The starting design was an antibody Fv set against a bacterial histidine kinase, possibly a single domain of it. All structures and outcomes described here were computed, and remain plausible but untested predictions.

Target sequence: MPRISDKVATAVYRITQESLTNVARHSGASRVDVFLRADDGALLLTVEDDGRGFDPDRLGESGGLGVIGMRERASLIGGTLSIGSRPGGGVRIDLNVPLDVAQGEPA

Starting design: VH: EVQLQQSGAELVKPGASVKLSCKASGYTFTEYYMHWVKQRPGRGLEWIGRINPRNGEAKYNLKFKSKATLTVDKPSSTAYMQLSSLTSEDSAVYYCARLSSYYRNPSAYWGQGTTLTVSS VL: QAVVTQESALTTSPGETVTLTCRSSTGAITTSNYVNWVQEKPRHLFTGLIGGTSNRIPGVPARFSGSLIGNKAALTITGAQTEDEAIYFCALRTEDTLVFGGGTKLTVL

The two are predicted to dock like this:
Amino acid sequence: MPRISDKVATAVYRITQESLTNVARHSGASRVDVFLRADDGALLLTVEDDGRGFDPDRLGESGGLGVIGMRERASLIGGTLSIGSRPGGGVRIDLNVPLDVAQGEPA
Amino acid sequence: EVQLQQSGAELVKPGASVKLSCKASGYTFTEYYMHWVKQRPGRGLEWIGRINPRNGEAKYNLKFKSKATLTVDKPSSTAYMQLSSLTSEDSAVYYCARLSSYYRNPSAYWGQGTTLTVSS
Amino acid sequence: QAVVTQESALTTSPGETVTLTCRSSTGAITTSNYVNWVQEKPRHLFTGLIGGTSNRIPGVPARFSGSLIGNKAALTITGAQTEDEAIYFCALRTEDTLVFGGGTKLTVL
Repeated sequence: MPRISDKVATAVYRITQESLTNVARHSGASRVDVFLRADDGALLLTVEDDGRGFDPDRLGESGGLGVIGMRERASLIGGTLSIGSRPGGGVRIDLNVPLDVAQGEPA
Repeated sequence: EVQLQQSGAELVKPGASVKLSCKASGYTFTEYYMHWVKQRPGRGLEWIGRINPRNGEAKYNLKFKSKATLTVDKPSSTAYMQLSSLTSEDSAVYYCARLSSYYRNPSAYWGQGTTLTVSS
Repeated sequence: QAVVTQESALTTSPGETVTLTCRSSTGAITTSNYVNWVQEKPRHLFTGLIGGTSNRIPGVPARFSGSLIGNKAALTITGAQTEDEAIYFCALRTEDTLVFGGGTKLTVL
């Protein structure tokens, strides 16, 4: 694992925490997988569950509120966040942070 | 049965404003966003914006942010779109749509459209 | 703002398989875009076909399927019929917005 700035590490931790909270509170999932890796010039976080999935147009699905905050955290560290349905059901969240940004540059 | 019943055709003069309506029935109005879409001949479909009917919060396509205002009336389960400072470019058919992208049971319901003609 | 591009026109014949595509100017289309496919027939008759990339809306004929192919979204009609002659739009969700493609006019001869 390459060295990661404190700012990036904190954001990755917060995004993982919010993702797991969504799984615990909203998904009905029996399994969640979390994978953090450095590959192909990027720091990659994946959180997948096997729950009921997410409908971005339905208000009672409350997971959408956390998504805006997670995207803002990703953007502040130069990363991108995607959230989508898995083909077999459930939700997948991906965070991509380029390693030249993830290793940090002083202001 | 889910239905979106839109208001009737409008003929208005340039510079005026118009308020179009979309009455929803057959589902809980406050459970889904309501979308608005513009269609001009040969121009395809343009998304205008969406509104959260629970709290009235709207999100707009930047092209329409100074043109359209979305509101709702919860007791009547009706969404509204006001278009201001009308020009001939606003002549179009306008739709409301309720979408659901839920993996197991997606749905799409479109209103019948309201034709707006802006004519001097 | 993303620009979503579709073929302007395609021609097929009854019984043939045809694939319509949808591409985004901002990058690869993924399941996070919740791609929708909508059919427009004369007199502004809109029918939803596919939601959430690949999920057929109830009542839509089984010949319609949605998928991701490379960086694009695709609508495949397996065994096209004359009544499938229509304009087909894709719609992509990007954050809190929707972006429609320009539409593909499918002719079935």

Numbering is sequential along each chain. Binder residues are marked VH or VL, and unmarked residues belong to the target.

The Fv sat mainly on the target loop from Asp55 to Leu59. VH Glu31 formed a salt bridge with Arg58, VH His35 and VL Arg93 held Asp57, and VH Ser100 hydrogen-bonded to Asp55. CDR-H2 gathered around Leu59, while CDR-L1 reached the strand at Gly84 and Ser85.

## Mutant 1: VL 31

Leucine was put in place of VL Thr31, which had hydrogen-bonded to the Ser85 backbone. In silico, affinity was on par with the starting design, which remained the running best. The leucine lay against Gly84, Ser85, Pro87 and Arg92, so new packing may have offset the lost bond.

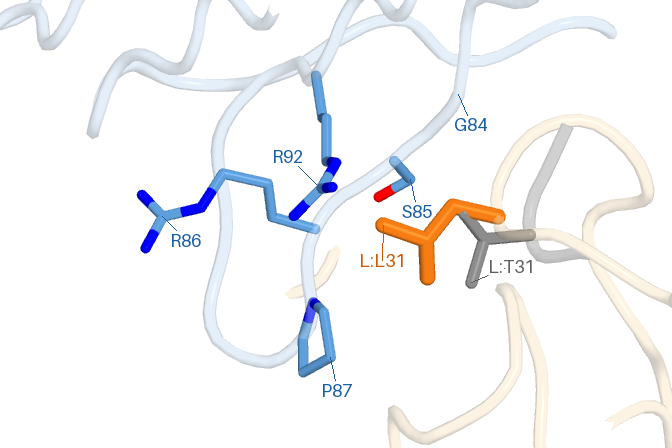
Leucine (orange) in place of VL Thr31 (gray), with target residues including Ser85, Pro87 and Arg92 in blue. Each close-up shows one of several predicted models, with close polar atoms joined by dashes; a bond that most other predictions lack is treated as absent in the text.

## Mutant 2: VH 32 and 102

This mutant had phenylalanine in place of VH Tyr32, which had rested on Arg58, and aspartate in place of VH Tyr102, which had contacted Arg52 and Asp55. Predicted binding stayed about the same. Phenylalanine kept the Arg58 contact, suggesting that the hydroxyl was dispensable, while aspartate only grazed Arg52 and Asp55.

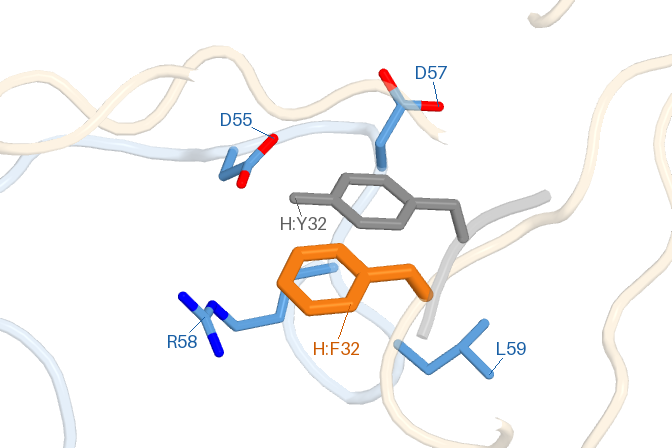
Phenylalanine in place of VH Tyr32, near Asp57, Arg58 and Leu59.

## Mutant 3: VH 32 and 33

Methionine stood in place of VH Tyr32 and glutamate in place of VH Tyr33, removing one ring from Arg58 and another from Asp57 and Leu59. The interface was likely worse than that of the running best. No reliable pose emerged, though lost ring packing and an acid beside Asp57 were plausible causes.

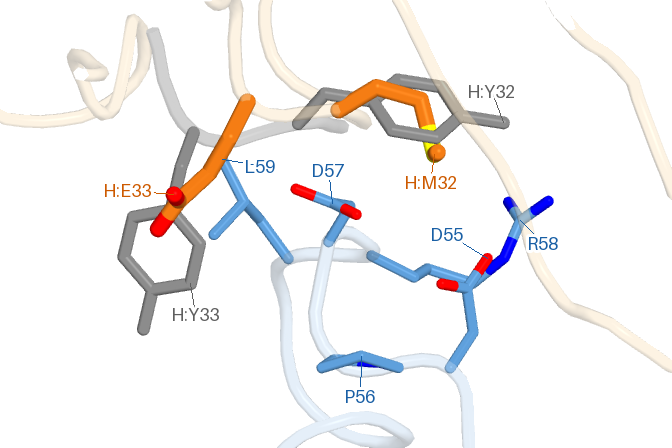
Methionine in place of VH Tyr32 and glutamate in place of VH Tyr33, with the Asp55 to Leu59 loop.

## Mutant 4: VH 33 and 103, VL 93

Phenylalanine went in place of VH Tyr33, threonine in place of VH Tyr103, and leucine in place of VL Arg93. The old residues had touched, respectively, Asp57 and Leu59; Gly89; and Pro56 and Asp57. With these mutations, computed affinity fell. The pose was uncertain, but losing the salt bridge to Asp57 may have contributed.

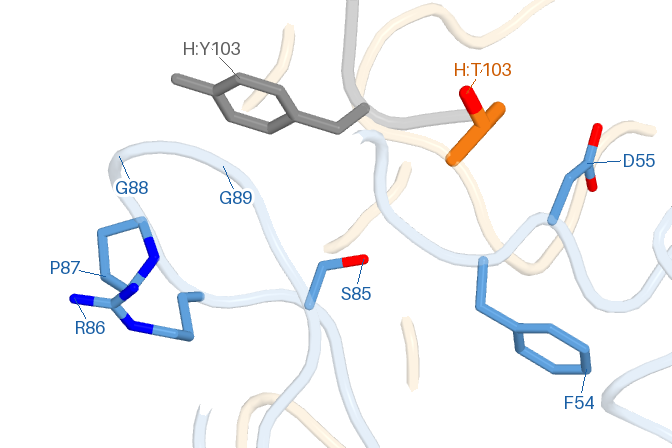
Threonine in place of VH Tyr103, laid onto the earlier pose near Pro87 and Gly89.

## Mutant 5: VH 33 and 99

Phenylalanine in place of VH Tyr33 was now paired with tyrosine in place of VH Leu99, which had scarcely reached Asp57. The modelled hold on the target was essentially unchanged. Phenylalanine preserved the contacts with Asp57 and Leu59, suggesting that a ring sufficed there. The new tyrosine leaned on Asp57 without evident benefit.

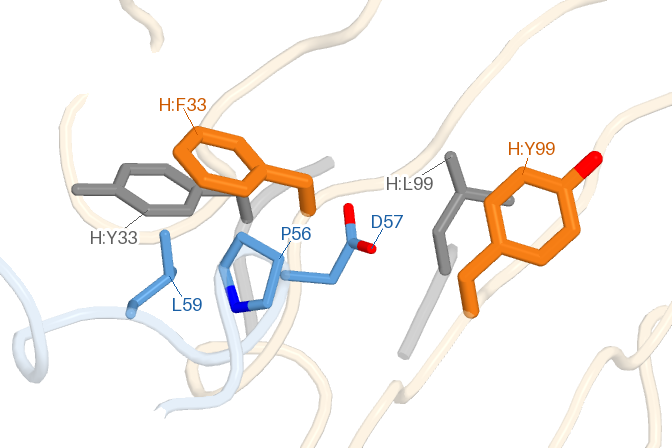
Phenylalanine in place of VH Tyr33 and tyrosine in place of VH Leu99, with Pro56, Asp57 and Leu59.

## Mutant 6: VH 32, VL 34 and 95

This mutant carried phenylalanine in place of VH Tyr32, alanine in place of VL Tyr34, and methionine in place of VL Glu95. The first tyrosine had touched Arg58, the second Pro56 and Gly84, and the glutamate had no steady partner. In silico, affinity improved, and the mutant became the running best.

Methionine settled among Phe54, Ser62, Val67, Arg71 and Ile83. Phenylalanine stayed on Arg58, and alanine made no lasting contact. Covering a largely hydrophobic patch was a likely source of the gain, although this mutant alone could not separate the three mutations.

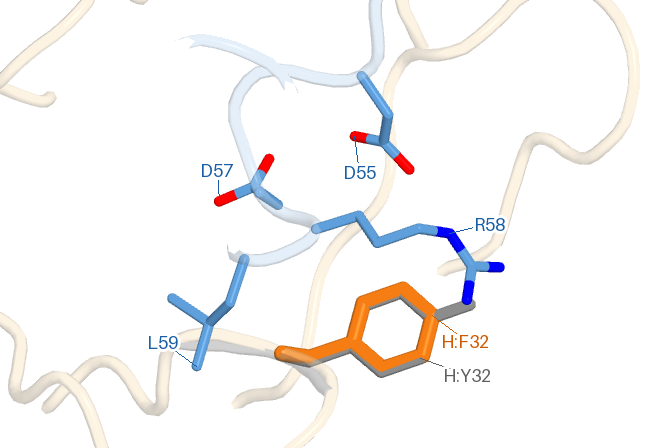
Phenylalanine in place of VH Tyr32 near Arg58 and Leu59, with the earlier binder laid onto the mutant's pose.

## Mutant 7: VL 31

Histidine was put in place of VL Thr31, which by now lay against Arg86 and Pro87. Binding was predicted to improve, and the mutation was carried forward.

The pose shifted. Histidine met Glu48 and Asp50 and formed hydrogen bonds, through backbone atoms, with Arg86 and Gly89. Meanwhile, VH Tyr102 left Phe54 and Asp55 for Pro87. A polar ring probably suited these acidic neighbours better than leucine could, though leucine had been tried in a different background.

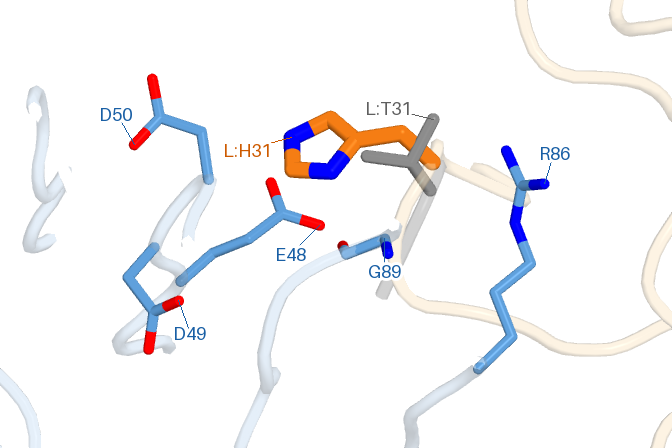
Histidine in place of VL Thr31 near Glu48, Asp50, Arg86 and Gly89, with the earlier binder laid onto the mutant's pose.

## Mutant 8: VH 100, VL 28 and 33

Asparagine went in place of VH Ser100, tyrosine in place of VL Ala28, and tryptophan in place of VL Asn33. The old residues had hydrogen-bonded to Asp55, Arg92 and Arg86, respectively. The interface was likely poorer than the running best's. Tyrosine kept the backbone bond and tryptophan lay against Arg92, but the bonds to Asp55 and Arg86 disappeared, which may explain the decline.

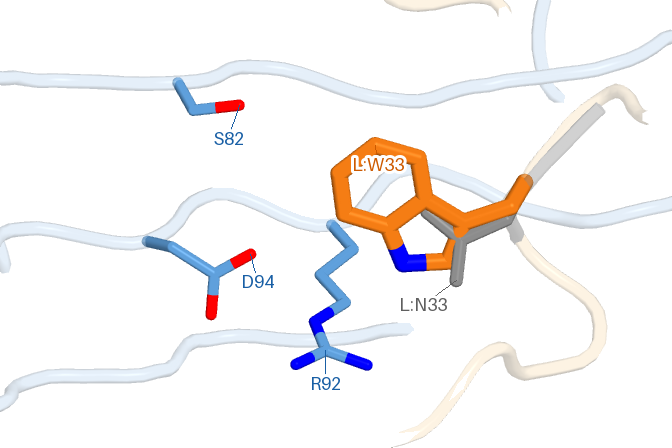
Tryptophan in place of VL Asn33, with Ser82, Arg92 and Asp94.

## Mutant 9: VH 33 and 101, VL 34

Phenylalanine stood in place of VH Tyr33, arginine in place of VH Ser101, and leucine in place of VL Ala34. The tyrosine had covered Pro56, Asp57 and Leu59, the serine's backbone had bonded to Asp55, and the alanine had brushed Pro56, Ser85 and Arg86. Computed affinity fell sharply, and the pose was unresolved. Since that phenylalanine had been tolerated earlier, crowding by the two larger side chains seemed the likelier cause.

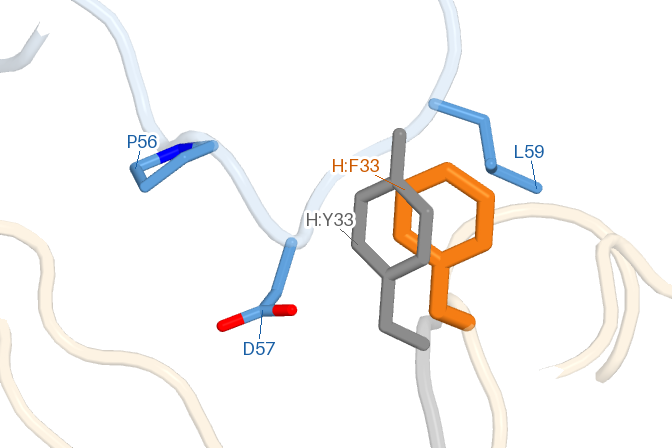
Phenylalanine in place of VH Tyr33, with Pro56, Asp57 and Leu59.

## Mutant 10: VL 95

Aspartate was put in place of VL Met95, which had nestled against Ser62, Val67 and Ile83. The predicted hold on the target was far weaker. No dependable pose was found, but a short, charged side chain presumably made a poor cover for valine and isoleucine.

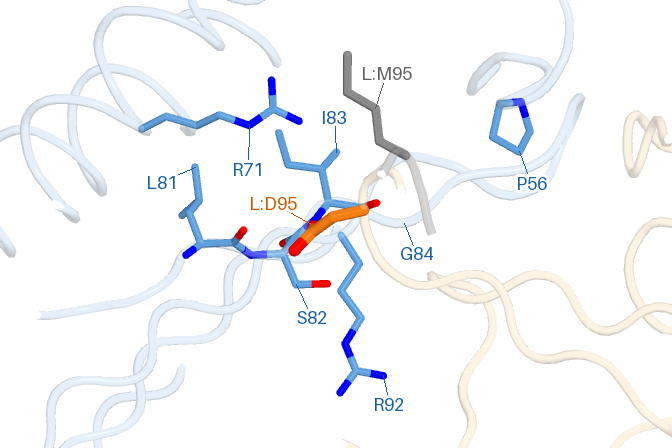
Aspartate in place of VL Met95, laid onto the earlier pose near Arg71 and Ile83.

## Mutant 11: VH 102 and 108

This mutant had aspartate in place of VH Tyr102, which had rested on Pro87, and serine in place of VH Ala108, which had no steady target contact. In silico, affinity improved over the running best, and both mutations were kept.

Aspartate formed a salt bridge with Arg58 while serine stayed clear of the target, making the bridge the likelier, though unproven, cause. The same aspartate had made no such bridge in mutant 2, before the pose shifted.

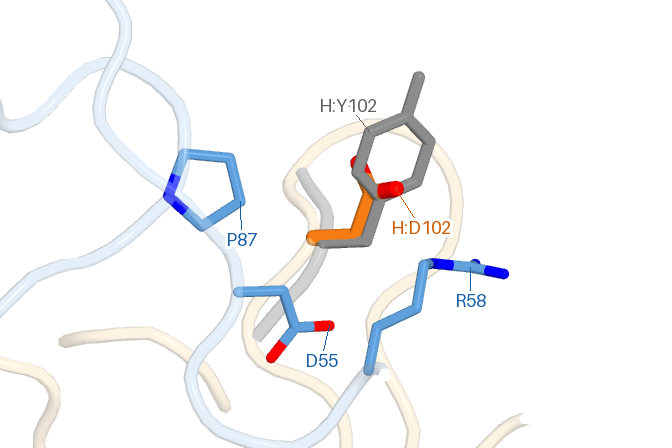
Aspartate in place of VH Tyr102, with Asp55, Arg58 and Pro87.

## Mutant 12: VH 54

Asparagine went in place of VH Arg54, which had flanked Leu59. Binding was expected to stay about the same, and the running best was retained. Asparagine hardly reached Leu59, suggesting that this particular contact contributed little.

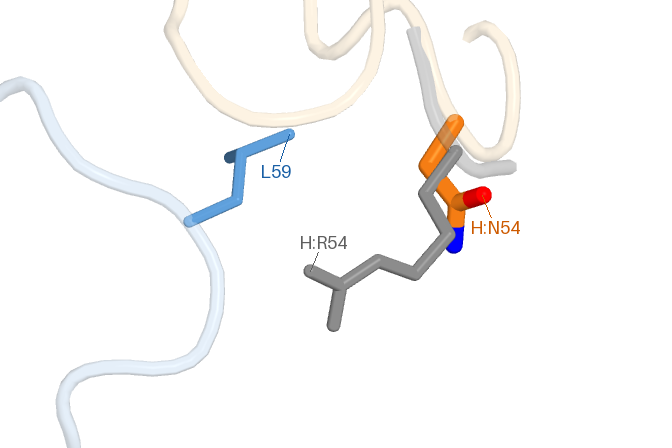
Asparagine in place of VH Arg54, beside Leu59.

## Mutant 13: VH 100, VL 52

Arginine stood in place of VH Ser100, a hydrogen-bond partner of Asp55, and serine in place of VL Gly52, whose backbone had bonded to Arg86. The interface was likely far worse than that of the running best. The binder could not be placed with confidence; either site may have lacked room for a larger residue.

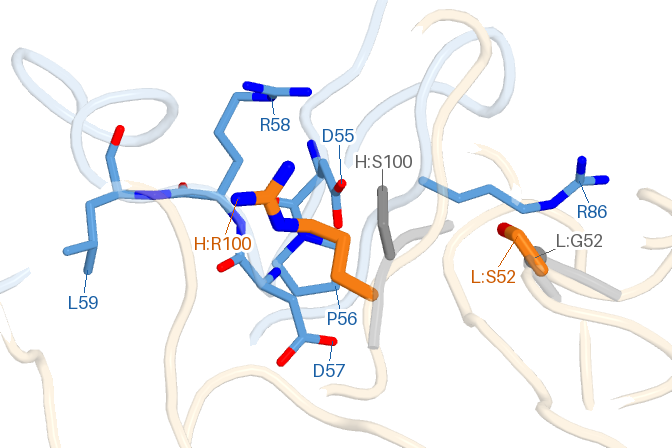
Arginine in place of VH Ser100 and serine in place of VL Gly52, laid onto the earlier pose near Asp55 and Arg86.

## Mutant 14: VL 95

Glutamate in place of VL Met95 restored the starting residue at the position touching Ser62, Val67 and Ile83. With this one mutation, predicted affinity fell steeply.

Glutamate hydrogen-bonded to Ser62, formed a salt bridge with Arg71 and kept the backbone bond to Ile83, but lost the hydrophobic packing. The polar contacts apparently could not compensate, which supported methionine's part in the gain of mutant 6.

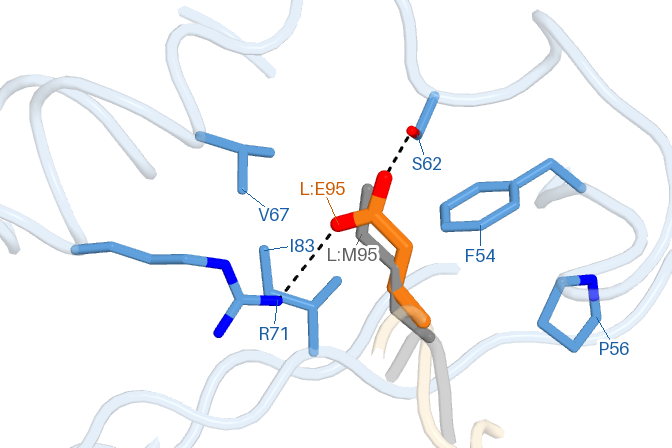
Glutamate in place of VL Met95, with Ser62, Val67, Arg71 and Ile83.

## Mutant 15: VH 31 and 52, VL 32

Tyrosine went in place of VH Glu31, leucine in place of VH Asn52, and glutamine in place of VL Ser32. The glutamate had paired with Arg58, the asparagine had touched Leu59, and the serine had bonded to Glu48, Ser85 and Gly89. The modelled hold was much weaker. With no trustworthy pose, a lost salt bridge and crowding at the serine's site remained conjectures.

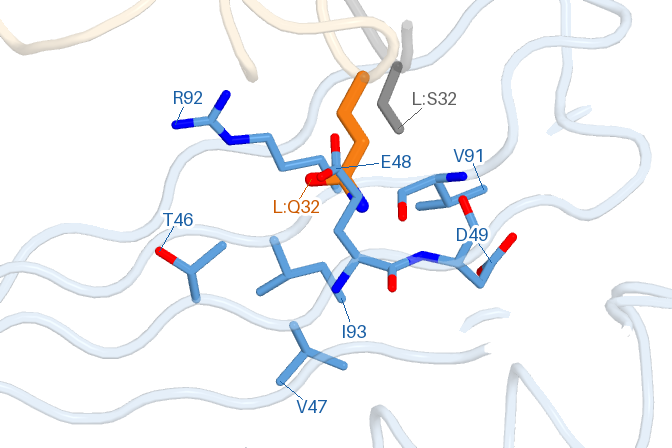
Glutamine in place of VL Ser32, laid onto the earlier pose near Glu48, Val91 and Arg92.

## Mutant 16: VH 34

Leucine was put in place of VH Met34, which had made no stable contact with the target. In silico, affinity was level with the running best, and the mutation was not kept. Leucine also stayed outside the interface, which probably explained the result.

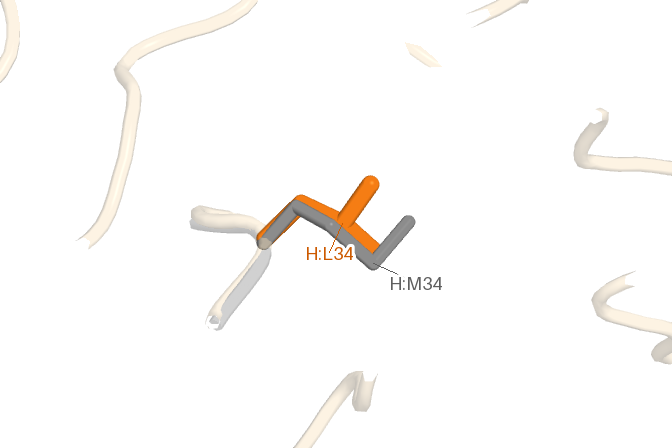
Leucine in place of VH Met34, with no target residue close enough to show.

## The overall best and its lessons

Mutant 11 was the overall best. It carried VH Phe32, VH Asp102, VH Ser108, VL His31, VL Ala34 and VL Met95. It was predicted to bind far better than the starting design, with moderate confidence in the modelled interface.

Final design: VH: EVQLQQSGAELVKPGASVKLSCKASGYTFTEFYMHWVKQRPGRGLEWIGRINPRNGEAKYNLKFKSKATLTVDKPSSTAYMQLSSLTSEDSAVYYCARLSSDYRNPSSYWGQGTTLTVSS VL: QAVVTQESALTTSPGETVTLTCRSSTGAITHSNAVNWVQEKPRHLFTGLIGGTSNRIPGVPARFSGSLIGNKAALTITGAQTEDEAIYFCALRTMDTLVFGGGTKLTVL

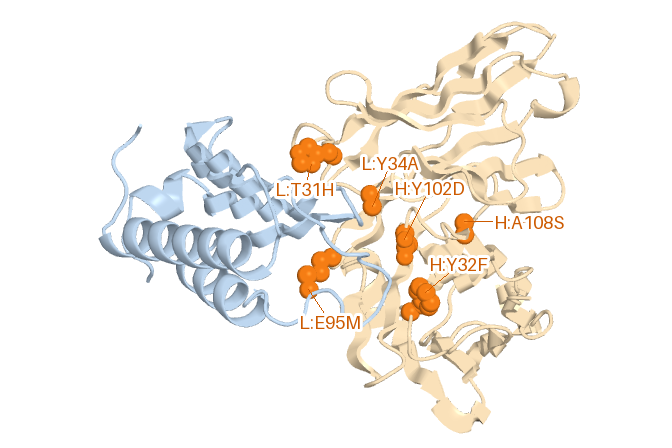
The whole final complex, with the target pale blue, the binder pale orange and side chains that differ from the start as orange spheres.

The predictions favored methionine at VL 95, against Val67 and Ile83, and histidine at VL 31, beside Glu48 and Asp50; single mutations supported both. Less directly, they favored aromatic rings at VH 32 and VH 33 over the Asp55 to Leu59 loop, acids at VH 31 and VH 102 for Arg58, and VH His35 and VL Arg93 for Asp57.

They disfavored an acid at VL 95, even one that gained a salt bridge. Mutants that enlarged the small hydrogen-bonding residues VH Ser100, VH Ser101, VL Ser32, VL Asn33 or VL Gly52 also fared worse, although always alongside other mutations, so these positions appeared best kept small.